# Stepwise Substitutions in an Antibody Fv Against a Diguanylate Cyclase

Target, a bacterial diguanylate cyclase: MEQSRRSGIPMTLLALDLDWFKSINDSLGHQAGDAALRGVADILRARIRRSDRAFRIGGEEFLTFLYGADAERGRQIAEDLRNAVASKPLVPGRPITVSIGVAAYSGDQNWEQWLNRCDQNLYGAKAAGRNAVVG

Starting antibody, heavy chain (HC) then light chain (LC), each numbered sequentially: VH: QVQLKESGPGLVAPSQSLSITCTVSGFDLEYRSINWVRQPPEKGLEWLGMIDDEGFSFYNSALKSRLSITKDNSKSQVFLKMNSLQTDDTARYYCAMTALGGILRYWGQGTLVTVSA VL: NIMMTQSPSSLAVSAGEKVTMSCKSSQSVTDPFEGLNYLAWYQQKPGQSPKLLIYWASTRKSGVPDRFTGSGSGTDFTLTINSVQTEDLAVYYCHQTLSGSTFGGGTKLEIK

Co-folded model of the target and the binder:
């Protein structure tokens, strides 16, 4: 990612993790797990703008950069994403949820410090009972 | 501070089983994945397996029949068991915490296990 | 299973020289969704645990000197040290995590 965020334009990072993903695969098979991943990816693509970037960074993990979003906007987008995943029938008969960590770029010395704050907020969302946004 | 420490038997006879404990602090195992990696003397790193935050274990296919990885979240401990030891299982055994994207960010110092008659 | 092959297995250079080492995978380690490369480089100095240097093929971990550069995609990856320092004496391992987890055999760097 370029260093355009140094121009004072707000940036917010979202880390998303599908809740209980192994359980989906074990109870409903790998095709159901793949459908859940595709469904979350589609919801994510539909919600973000062309200037934003989303990456699948693990088997059930996504990382999203929101260009021009401050902390309040970033949290609202994350909550919209959480609700959309929870309410959409991505896998018939099985509710799918995500946990989301949110971190607006703020006083971080580098990318890794920013990423670590976002990761800790994701950890906090899982600790709060999953299907939650922290940050 | 995130810390991992391996504790093992040191010396083990061939055909016996190896048991190593990884004790962690600075994070909760309920929300993080732990990997096991070994390194024979003067040789490279070999991934053994992992246990994820939900308690599911995955193994190196070449060693799967001899390995068991389990954990006790309340004790902050991860356990590696390896059966049917041979002398070529002599190695330093590490545990490591997975960061985003499968990165092994924090490593223990490793514990040496020697398999000798 | 994805096999990882590193070359050369060892090399020796003088301080200040440029070093390039290769890591090749038997299958692509690029994520088909957004093209991230699930490839990391670790440095292991004598008597120490491995340390992360580079992740996602080209992203330096915080605190890693600029002389370390990772590049490549798909199946072919390179670690470059632009001006080798004496403290860079180590074995360097590549590591893929797209499908399972596999380390390369390592490249041992010695300083003449």
């Amino acid at each position: 990612m370029e260093q355009s965020r140094r121009s004072g334009i707000p940036m917010t990072l979202l880390a998303l993790d599908l809740d209980w993903f192994k359980s989906i695969n074990d109870s409903l098979g790998h095709q159901a797990g793949d459908a859940a991943l595709r469904g979350v990816a589609d919801i994510l693509r539909a919600r973000i703008r062309r200037s934003d970037r989303a990456f699948r960074i693990g088997g059930e993990e996504f990382l999203t950069f929101l260009y021009g979003a401050d902390a309040e906007r970033g949290r609202q987008i994350a909550e919209d994403l959480r609700n959309a995943v929870a309410s959409k029938p991505l896998v018939p008969g099985r509710p799918i949820t995500v946990s989301i960590g949110v971190a607006a770029y703020s006083g971080d010395q580098n990318w890794e410090q920013w990423l670590n704050r976002c990761d800790q907020n994701l950890y906090g969302a899982k600790a709060a009972g999953r299907n939650a946004v922290v940050g | 501070q995130v810390q991992l420490k391996e504790s093992g038997p040191g010396l083990v006879a061939p055909s016996q089983s190896l048991s190593i404990t990884c004790t962690v602090s600075g994070f909760d195992l309920e929300y993080r994945s732990i990997n096991w990696v070994r390194q024979p003397p003067e040789k490279g790193l070999e991934w053994l397996g992992m246990i994820d935050d939900e308690g599911f274990s995955f193994y190196n296919s070449a060693l799967k029949s001899r390995l068991s990885i389990t954990k006790d979240n309340s004790k902050s401990q991860v356990f590696l068991k390896m059966n049917s030891l041979q002398t070529d299982d002599t190695a330093r055994y590490y545990c490591a915490m997975t960061a985003l994207g499968g990165i092994l960010r924090y490593w223990g110092q490793g514990t040496l296990v020697t398999v000798s008659a | 299973n994805i096999m990882m092959t590193q070359s050369p297995s060892s090399l020796a250079v003088s301080a200040g020289e440029k070093v390039t080492m290769s890591c090749k995978s038997s299958q692509s380690v690029t994520d088909p969704f957004e093209g991230l490369n699930y490839l990391a480089w670790y440095q292991q100095k004598p008597g120490q645990s491995p340390k992360l240097l580079i992740y996602w093929a080209s992203t330096r971990k915080s605190g890693v000197p600029d002389r370390f550069t990772g590049s490549g995609s798909g199946t072919d990856f390179t670690l470059t040290i632009n001006s080798v320092q004496t403290e860079d004496l180590a074995v360097y391992y590549c590591h893929q995590t797209l499908s399972g987890s596999t380390f390369g055999g390592g490249t041992k760097l010695e300083i003449k």

Every structure, contact and binding outcome described here was computed, and none was measured in an experiment.

Step 1. The first substitution was LC D31Q, in CDR-L1. It exchanged a negatively charged side chain for a neutral, polar one of similar shape. The starting design had no reliably predicted placement on the target, so no contacts could be assigned to D31. Predicted affinity class for LC D31Q: compromised. The starting design remained the incumbent. Q31 had no dependable contacts either, but the lost negative charge is a possible cause.

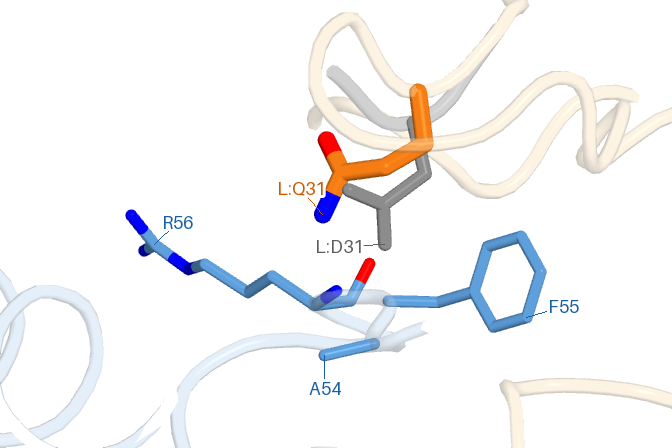
Close-up of LC D31Q, with the old side chain in gray, the new one in orange and target residues A54, F55 and R56 in blue; the old binder is laid onto the new pose. The close-ups each come from a single predicted structure, whose polar contacts are dashed; the discussion ignores those that don't recur across predictions.

Step 2. HC Y31E replaced an aromatic residue of CDR-H1 with a smaller, negatively charged one. What Y31 touched in the incumbent could not be said, for want of a trustworthy pose. Once the HC Y31E variant was considered, binding of the binder to the target was expected to decrease relative to the incumbent, which was therefore retained. E31 gained no contact that could be relied on. The substitution removed an aromatic ring and added a charge, and either change may have been responsible.

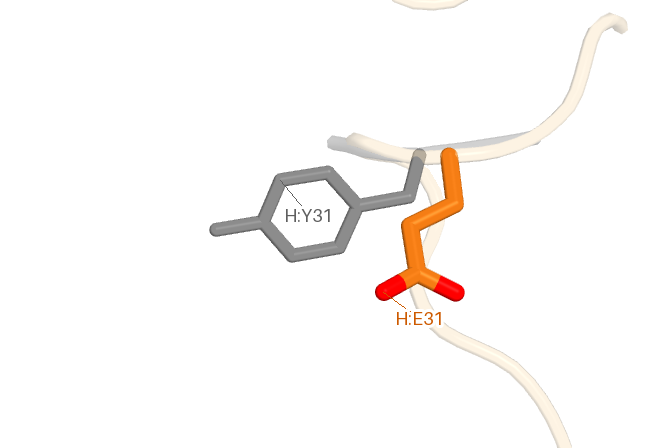
Close-up of HC Y31E, with the old binder laid onto the new pose and no target residue near enough to be drawn.

Step 3. Two substitutions were made together: HC L100I in CDR-H3, which moved the branch point of an aliphatic side chain, and LC Y55A in the light-chain framework, which cut a large aromatic residue back to a methyl group. Neither original residue had an assignable contact. The HC L100I, LC Y55A variant showed poorer predicted binding, and the incumbent stood. No contacts could be assigned to I100 or A55. Y55A was the more drastic change in size, but the pair was never separated, so the loss cannot be pinned on either one.

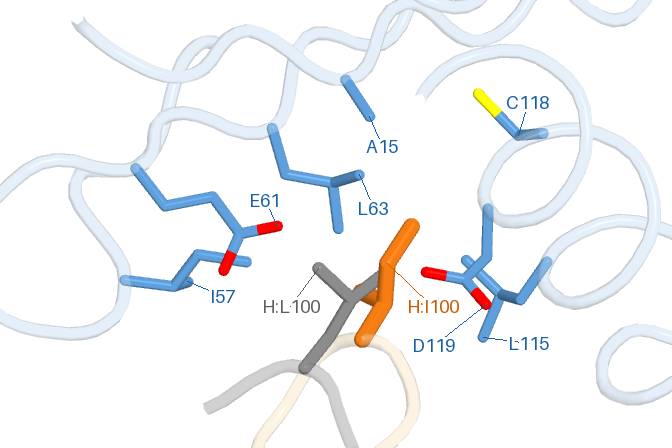
Close-up of HC L100I, with target residues A15, I57, E61, L63, L115, C118 and D119.

Step 4. LC D31W returned to the CDR-L1 position of step 1, this time putting a bulky aromatic residue in place of the aspartate. The contacts of D31 in the incumbent were still undefined. Were the binder to take on LC D31W, the predicted result would be a loss of binding, so the substitution was not carried forward. W31 had no well-defined partner. Glutamine and tryptophan differ greatly in size, yet both lack the negative charge of aspartate, which makes that charge the likelier requirement.

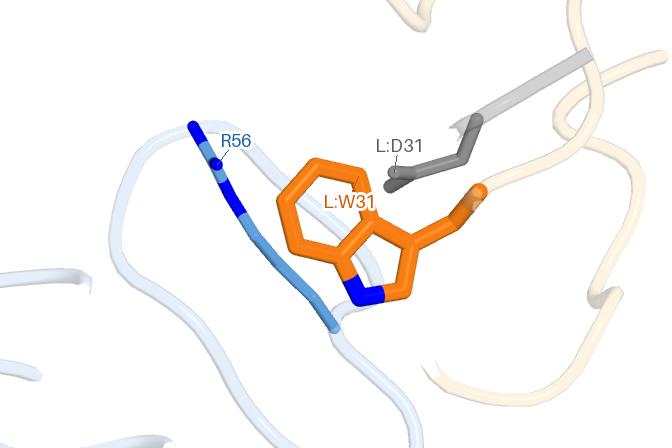
Close-up of LC D31W, with target residue R56.

Step 5. LC W56I, in CDR-L2, replaced a large aromatic side chain with a smaller aliphatic one. The incumbent's model gave no secure account of what W56 touched. Predicted affinity class for LC W56I: compromised. The incumbent was kept. I56 had no secure contacts either. Both residues can pack against nonpolar surfaces, but isoleucine offers less area and no ring, which may explain the decline.

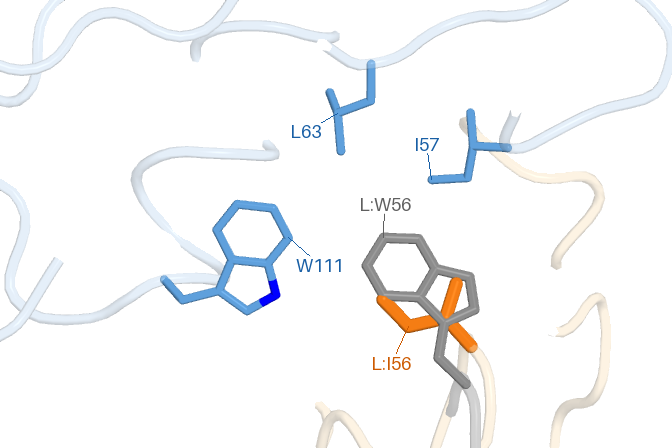
Close-up of LC W56I, with target residues I57, L63 and W111.

Step 6. HC R32W, in CDR-H1, exchanged a long, positively charged side chain for a bulky, uncharged aromatic one. R32 had no partner that could be named with confidence. With HC R32W in place, binding of the binder to the target was expected to decrease relative to the incumbent, which stayed as it was. The new tryptophan could not be placed reliably. Loss of the positive charge is a reasonable suspect, though no modelled contact was available to support it.

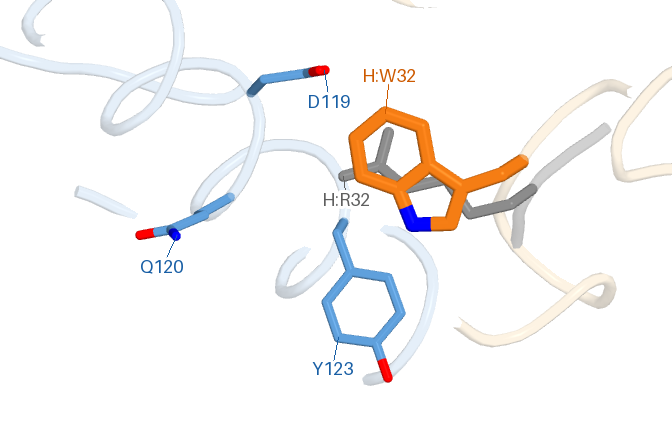
Close-up of HC R32W, with target residues D119, Q120 and Y123.

Step 7. HC Y31G came back to the CDR-H1 position of step 2 and removed the side chain altogether. As before, the contacts of Y31 in the incumbent were unresolved. The HC Y31G variant showed poorer predicted binding and was set aside. Glycine had no identifiable contact. Glutamate and glycine have little in common except that neither carries an aromatic ring, so the ring of Y31 was probably useful.

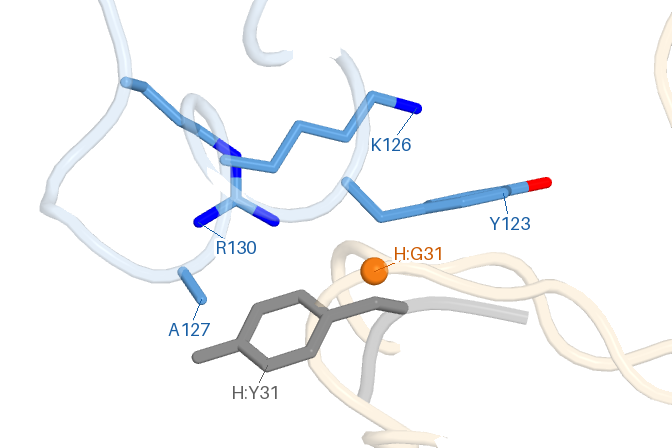
Close-up of HC Y31G, with target residues Y123, K126, A127 and R130.

Step 8. HC Y31H and LC F33Y were introduced together. The first put a smaller, more polar ring into CDR-H1; the second added a hydroxyl group to an aromatic residue of CDR-L1. Neither Y31 nor F33 had contacts that could be read from the incumbent. Were the binder to take on both substitutions, the predicted result would be a loss of binding, and the incumbent was unchanged. H31 and Y33 also lacked assignable contacts. Both substitutions increased polarity, but their effects cannot be told apart.

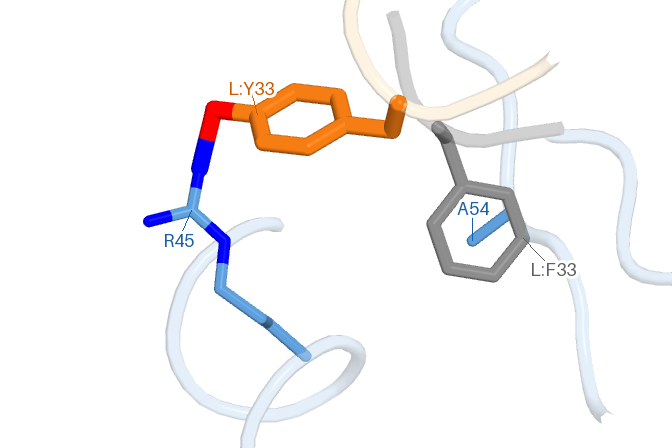
Close-up of LC F33Y, with target residues R45 and A54 and the old binder laid onto the new pose.

Step 9. HC D53E lengthened an acidic side chain in CDR-H2 while keeping its charge, and it was combined with LC D31Q, the substitution of step 1. The incumbent offered no firm contacts for D53 or D31. Predicted affinity class for HC D53E with LC D31Q: compromised. The incumbent was retained, and the new residues could not be assigned contacts. Because D31Q had already fared poorly alone, this result says little about D53E itself.

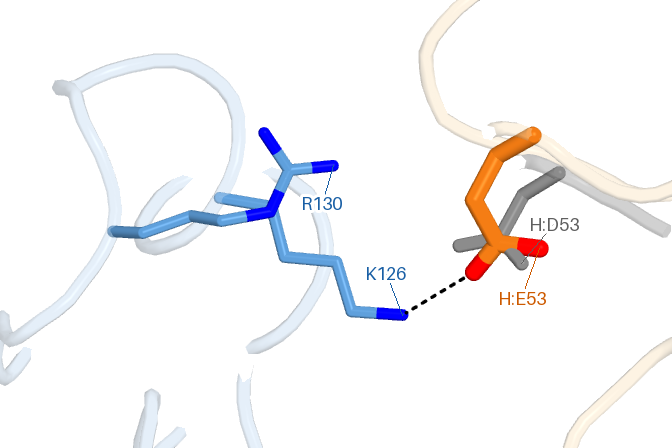
Close-up of HC D53E, with target residues K126 and R130.

Step 10. HC A99K, in CDR-H3, replaced a small, nonpolar side chain with a long, positively charged one. A99 had no contact that could be stated with confidence. Once the HC A99K variant was considered, binding of the binder to the target was expected to increase greatly relative to the incumbent, and A99K became the new incumbent. The model now settled on a defined interface, in which K99 hydrogen-bonded to the target's N116 and formed a salt bridge with its D119. Pairing a positive charge with an acidic target residue plausibly accounts for the gain.

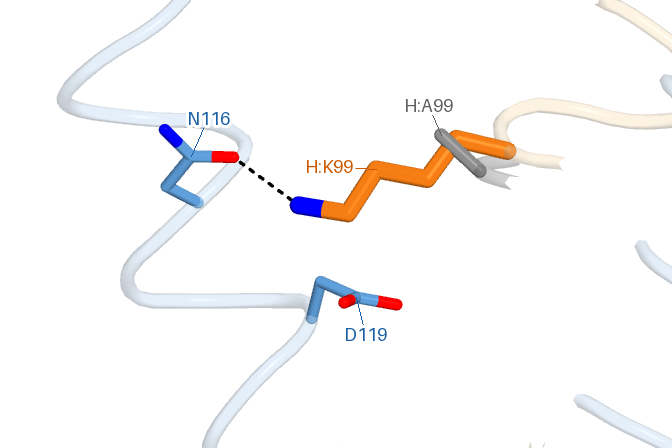
Close-up of HC A99K, with target residues N116 and D119.

Step 11. HC R32G, made in the A99K background, removed the side chain at the CDR-H1 position of step 6. In the incumbent, R32 formed a salt bridge with the target's D119, the same acid engaged by K99. The HC R32G variant showed far poorer predicted binding, so R32 was kept. The defined pose was lost, and G32 had no contacts to report. Glycine cannot supply the charge that paired with D119, which is the likely reason.

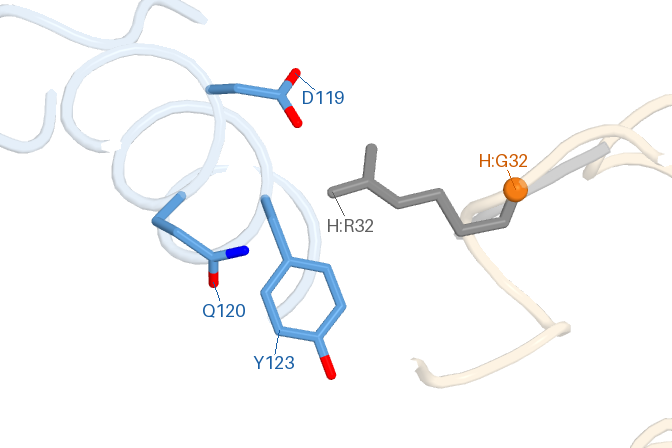
Close-up of HC R32G, with target residues D119, Q120 and Y123.

Step 12. HC R32K tested the same position more gently, keeping the positive charge but changing the group that carries it. The residue at stake was again R32, with its salt bridge to D119. Were the binder to take on HC R32K, the predicted result would be a large loss of binding, and the incumbent stood. K32 had no confidently modelled contact. Charge alone was evidently not enough in the model; the larger, flatter head group of arginine may matter as well.

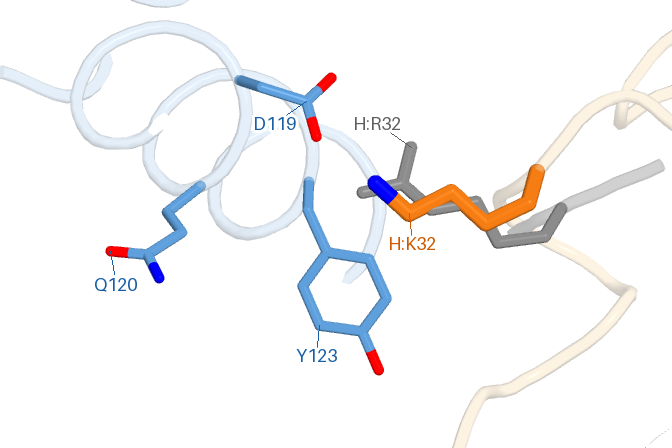
Close-up of HC R32K, with target residues D119, Q120 and Y123.

Step 13. HC D53V and HC K99P were made together. In the incumbent, D53 of CDR-H2 formed a salt bridge with the target's K126, although it also lay near the like-charged E60. K99 hydrogen-bonded to N116 and paired with D119. Predicted affinity class for HC D53V with HC K99P: severely compromised. The incumbent was kept. Neither V53 nor P99 had a dependable contact. Each substitution removed a charge that had an opposite partner on the target, so either or both could have caused the loss.

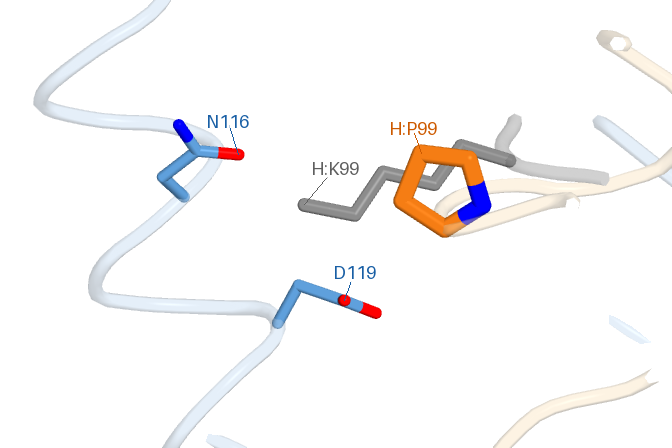
Close-up of HC K99P, with target residues N116 and D119.

Step 14. HC D28S and HC Y31F were both placed in CDR-H1. D28 had made a hydrogen bond to the target's Y123 through its backbone and had packed against the same residue; Y31 had packed against Y123, K126 and A127. With both substitutions in place, binding of the binder to the target was expected to increase relative to the incumbent, and the pair was carried forward. S28 kept the backbone hydrogen bond but not the packing, while F31 kept all three neighbors. Elsewhere, HC R105 gained a salt bridge with E112. F31 preserved the aromatic ring, but the improvement cannot be divided between the two substitutions.

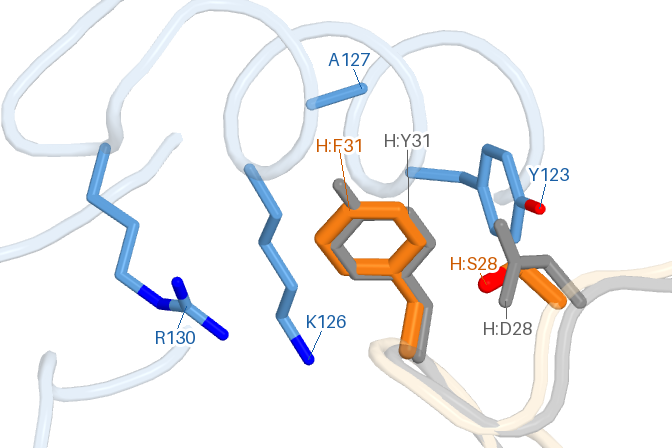
Close-up of HC Y31F and HC D28S, with target residues Y123, K126, A127 and R130.

Step 15. HC D52N in CDR-H2 and LC E34N in CDR-L1 each replaced an acid with a neutral amide. D52 had made only marginal contact with the target's K22, whereas E34 had formed a salt bridge with R45 and packed against A54 and F55. The HC D52N, LC E34N variant showed far poorer predicted binding, and the incumbent remained. No reliable contacts were left for either asparagine. E34 had more to lose, including a charge pair, but the two substitutions were not tested apart.

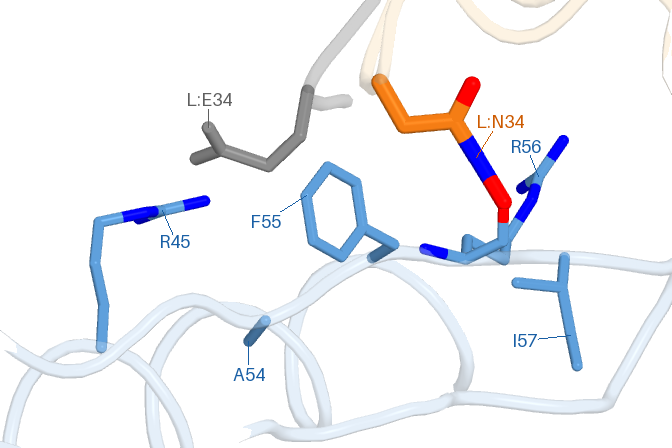
Close-up of LC E34N, with target residues R45, A54, F55, R56 and I57.

Step 16. HC E54K reversed the charge of a CDR-H2 side chain. E54 had packed against the target's W20 and K22, and its side chain had hydrogen-bonded to the backbone of F21, K22 and S23. Were the binder to take on HC E54K, the predicted result would be a loss of binding, so E54 was retained. K54 still packed against W20 and gained a salt bridge with E60, but it lay close to the like-charged R130, and HC F56 lost its packing against D26. The new salt bridge probably did not make up for the lost hydrogen bonds.

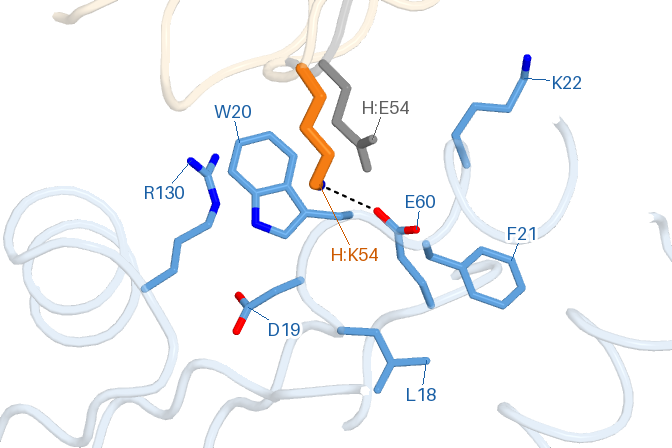
Close-up of HC E54K, with target residues L18, D19, W20, F21, K22, E60 and R130.

Step 17. HC G102P replaced the most flexible residue type with the most constrained one, in CDR-H3. G102 had made only slight contact with the target's I57. Predicted affinity class for HC G102P: improved. The substitution was carried forward. P102 itself did little more, grazing I57 and G58. Elsewhere, E54 gained a hydrogen bond to the backbone of W20 and L100 packed against A15, but E54 lost its packing on K22 and its hydrogen bond to S23, and K99 lost its salt bridge with D119. These mixed changes do not clearly explain the gain; a stiffer loop is one possibility.

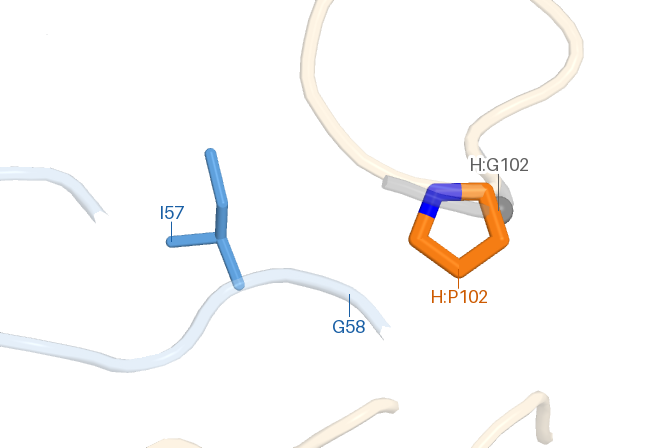
Close-up of HC G102P, with target residues I57 and G58.

The overall best was the design from step 17, which carried HC D28S, Y31F, A99K and G102P and was predicted to bind far better than the starting antibody.

Final design, HC then LC: VH: QVQLKESGPGLVAPSQSLSITCTVSGFSLEFRSINWVRQPPEKGLEWLGMIDDEGFSFYNSALKSRLSITKDNSKSQVFLKMNSLQTDDTARYYCAMTKLGPILRYWGQGTLVTVSA VL: NIMMTQSPSSLAVSAGEKVTMSCKSSQSVTDPFEGLNYLAWYQQKPGQSPKLLIYWASTRKSGVPDRFTGSGSGTDFTLTINSVQTEDLAVYYCHQTLSGSTFGGGTKLEIK

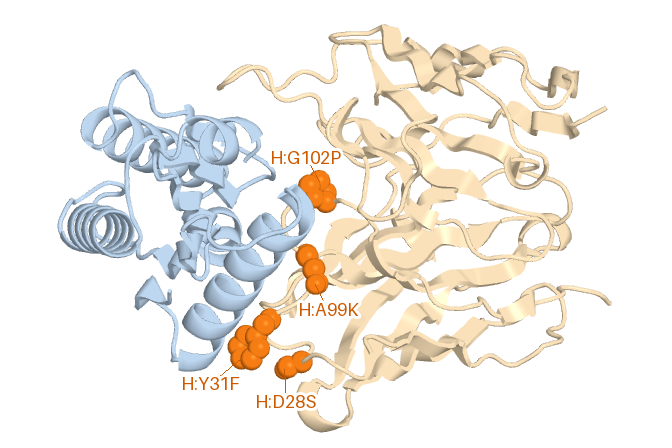
The whole final complex, with the target in pale blue, the binder in pale orange and the side chains that differ from the start as orange spheres.

## What this target wants from a binder

The predictions favored positive charge facing the target's D119 and E112. At HC 32 they favored arginine specifically, since tryptophan, glycine and lysine all fared worse. At HC 99, lysine was strongly favored over alanine; in the final model it kept its hydrogen bond to N116 and packed against D119. HC R105 paired with E112.

Acidic side chains suited the basic and backbone-exposing parts of the site. HC E54 hydrogen-bonded to the backbone of W20 and F21, and reversing its charge was unfavorable. HC D53 paired with K126 and R130, and LC E34 with R53, but both were replaced only in combinations, so their individual value is less certain. LC D31 paired with R56, and both neutral replacements tested alone were unfavorable.

Aromatic side chains suited the remaining surfaces. HC 31 packed against Y123, K126 and A127: glutamate and glycine were unfavorable there, while phenylalanine belonged to a favorable pair. LC W56, which packed against I57, L63 and W111, was favored over isoleucine. LC F33 and Y55 also made broad contacts, though their substitutions were tested only in pairs.

The predictions therefore advised against removing the charge at HC 32 or LC D31, reversing it at HC E54, or giving up the ring at HC 31. Proline at HC 102 was favored, for reasons the contacts left open.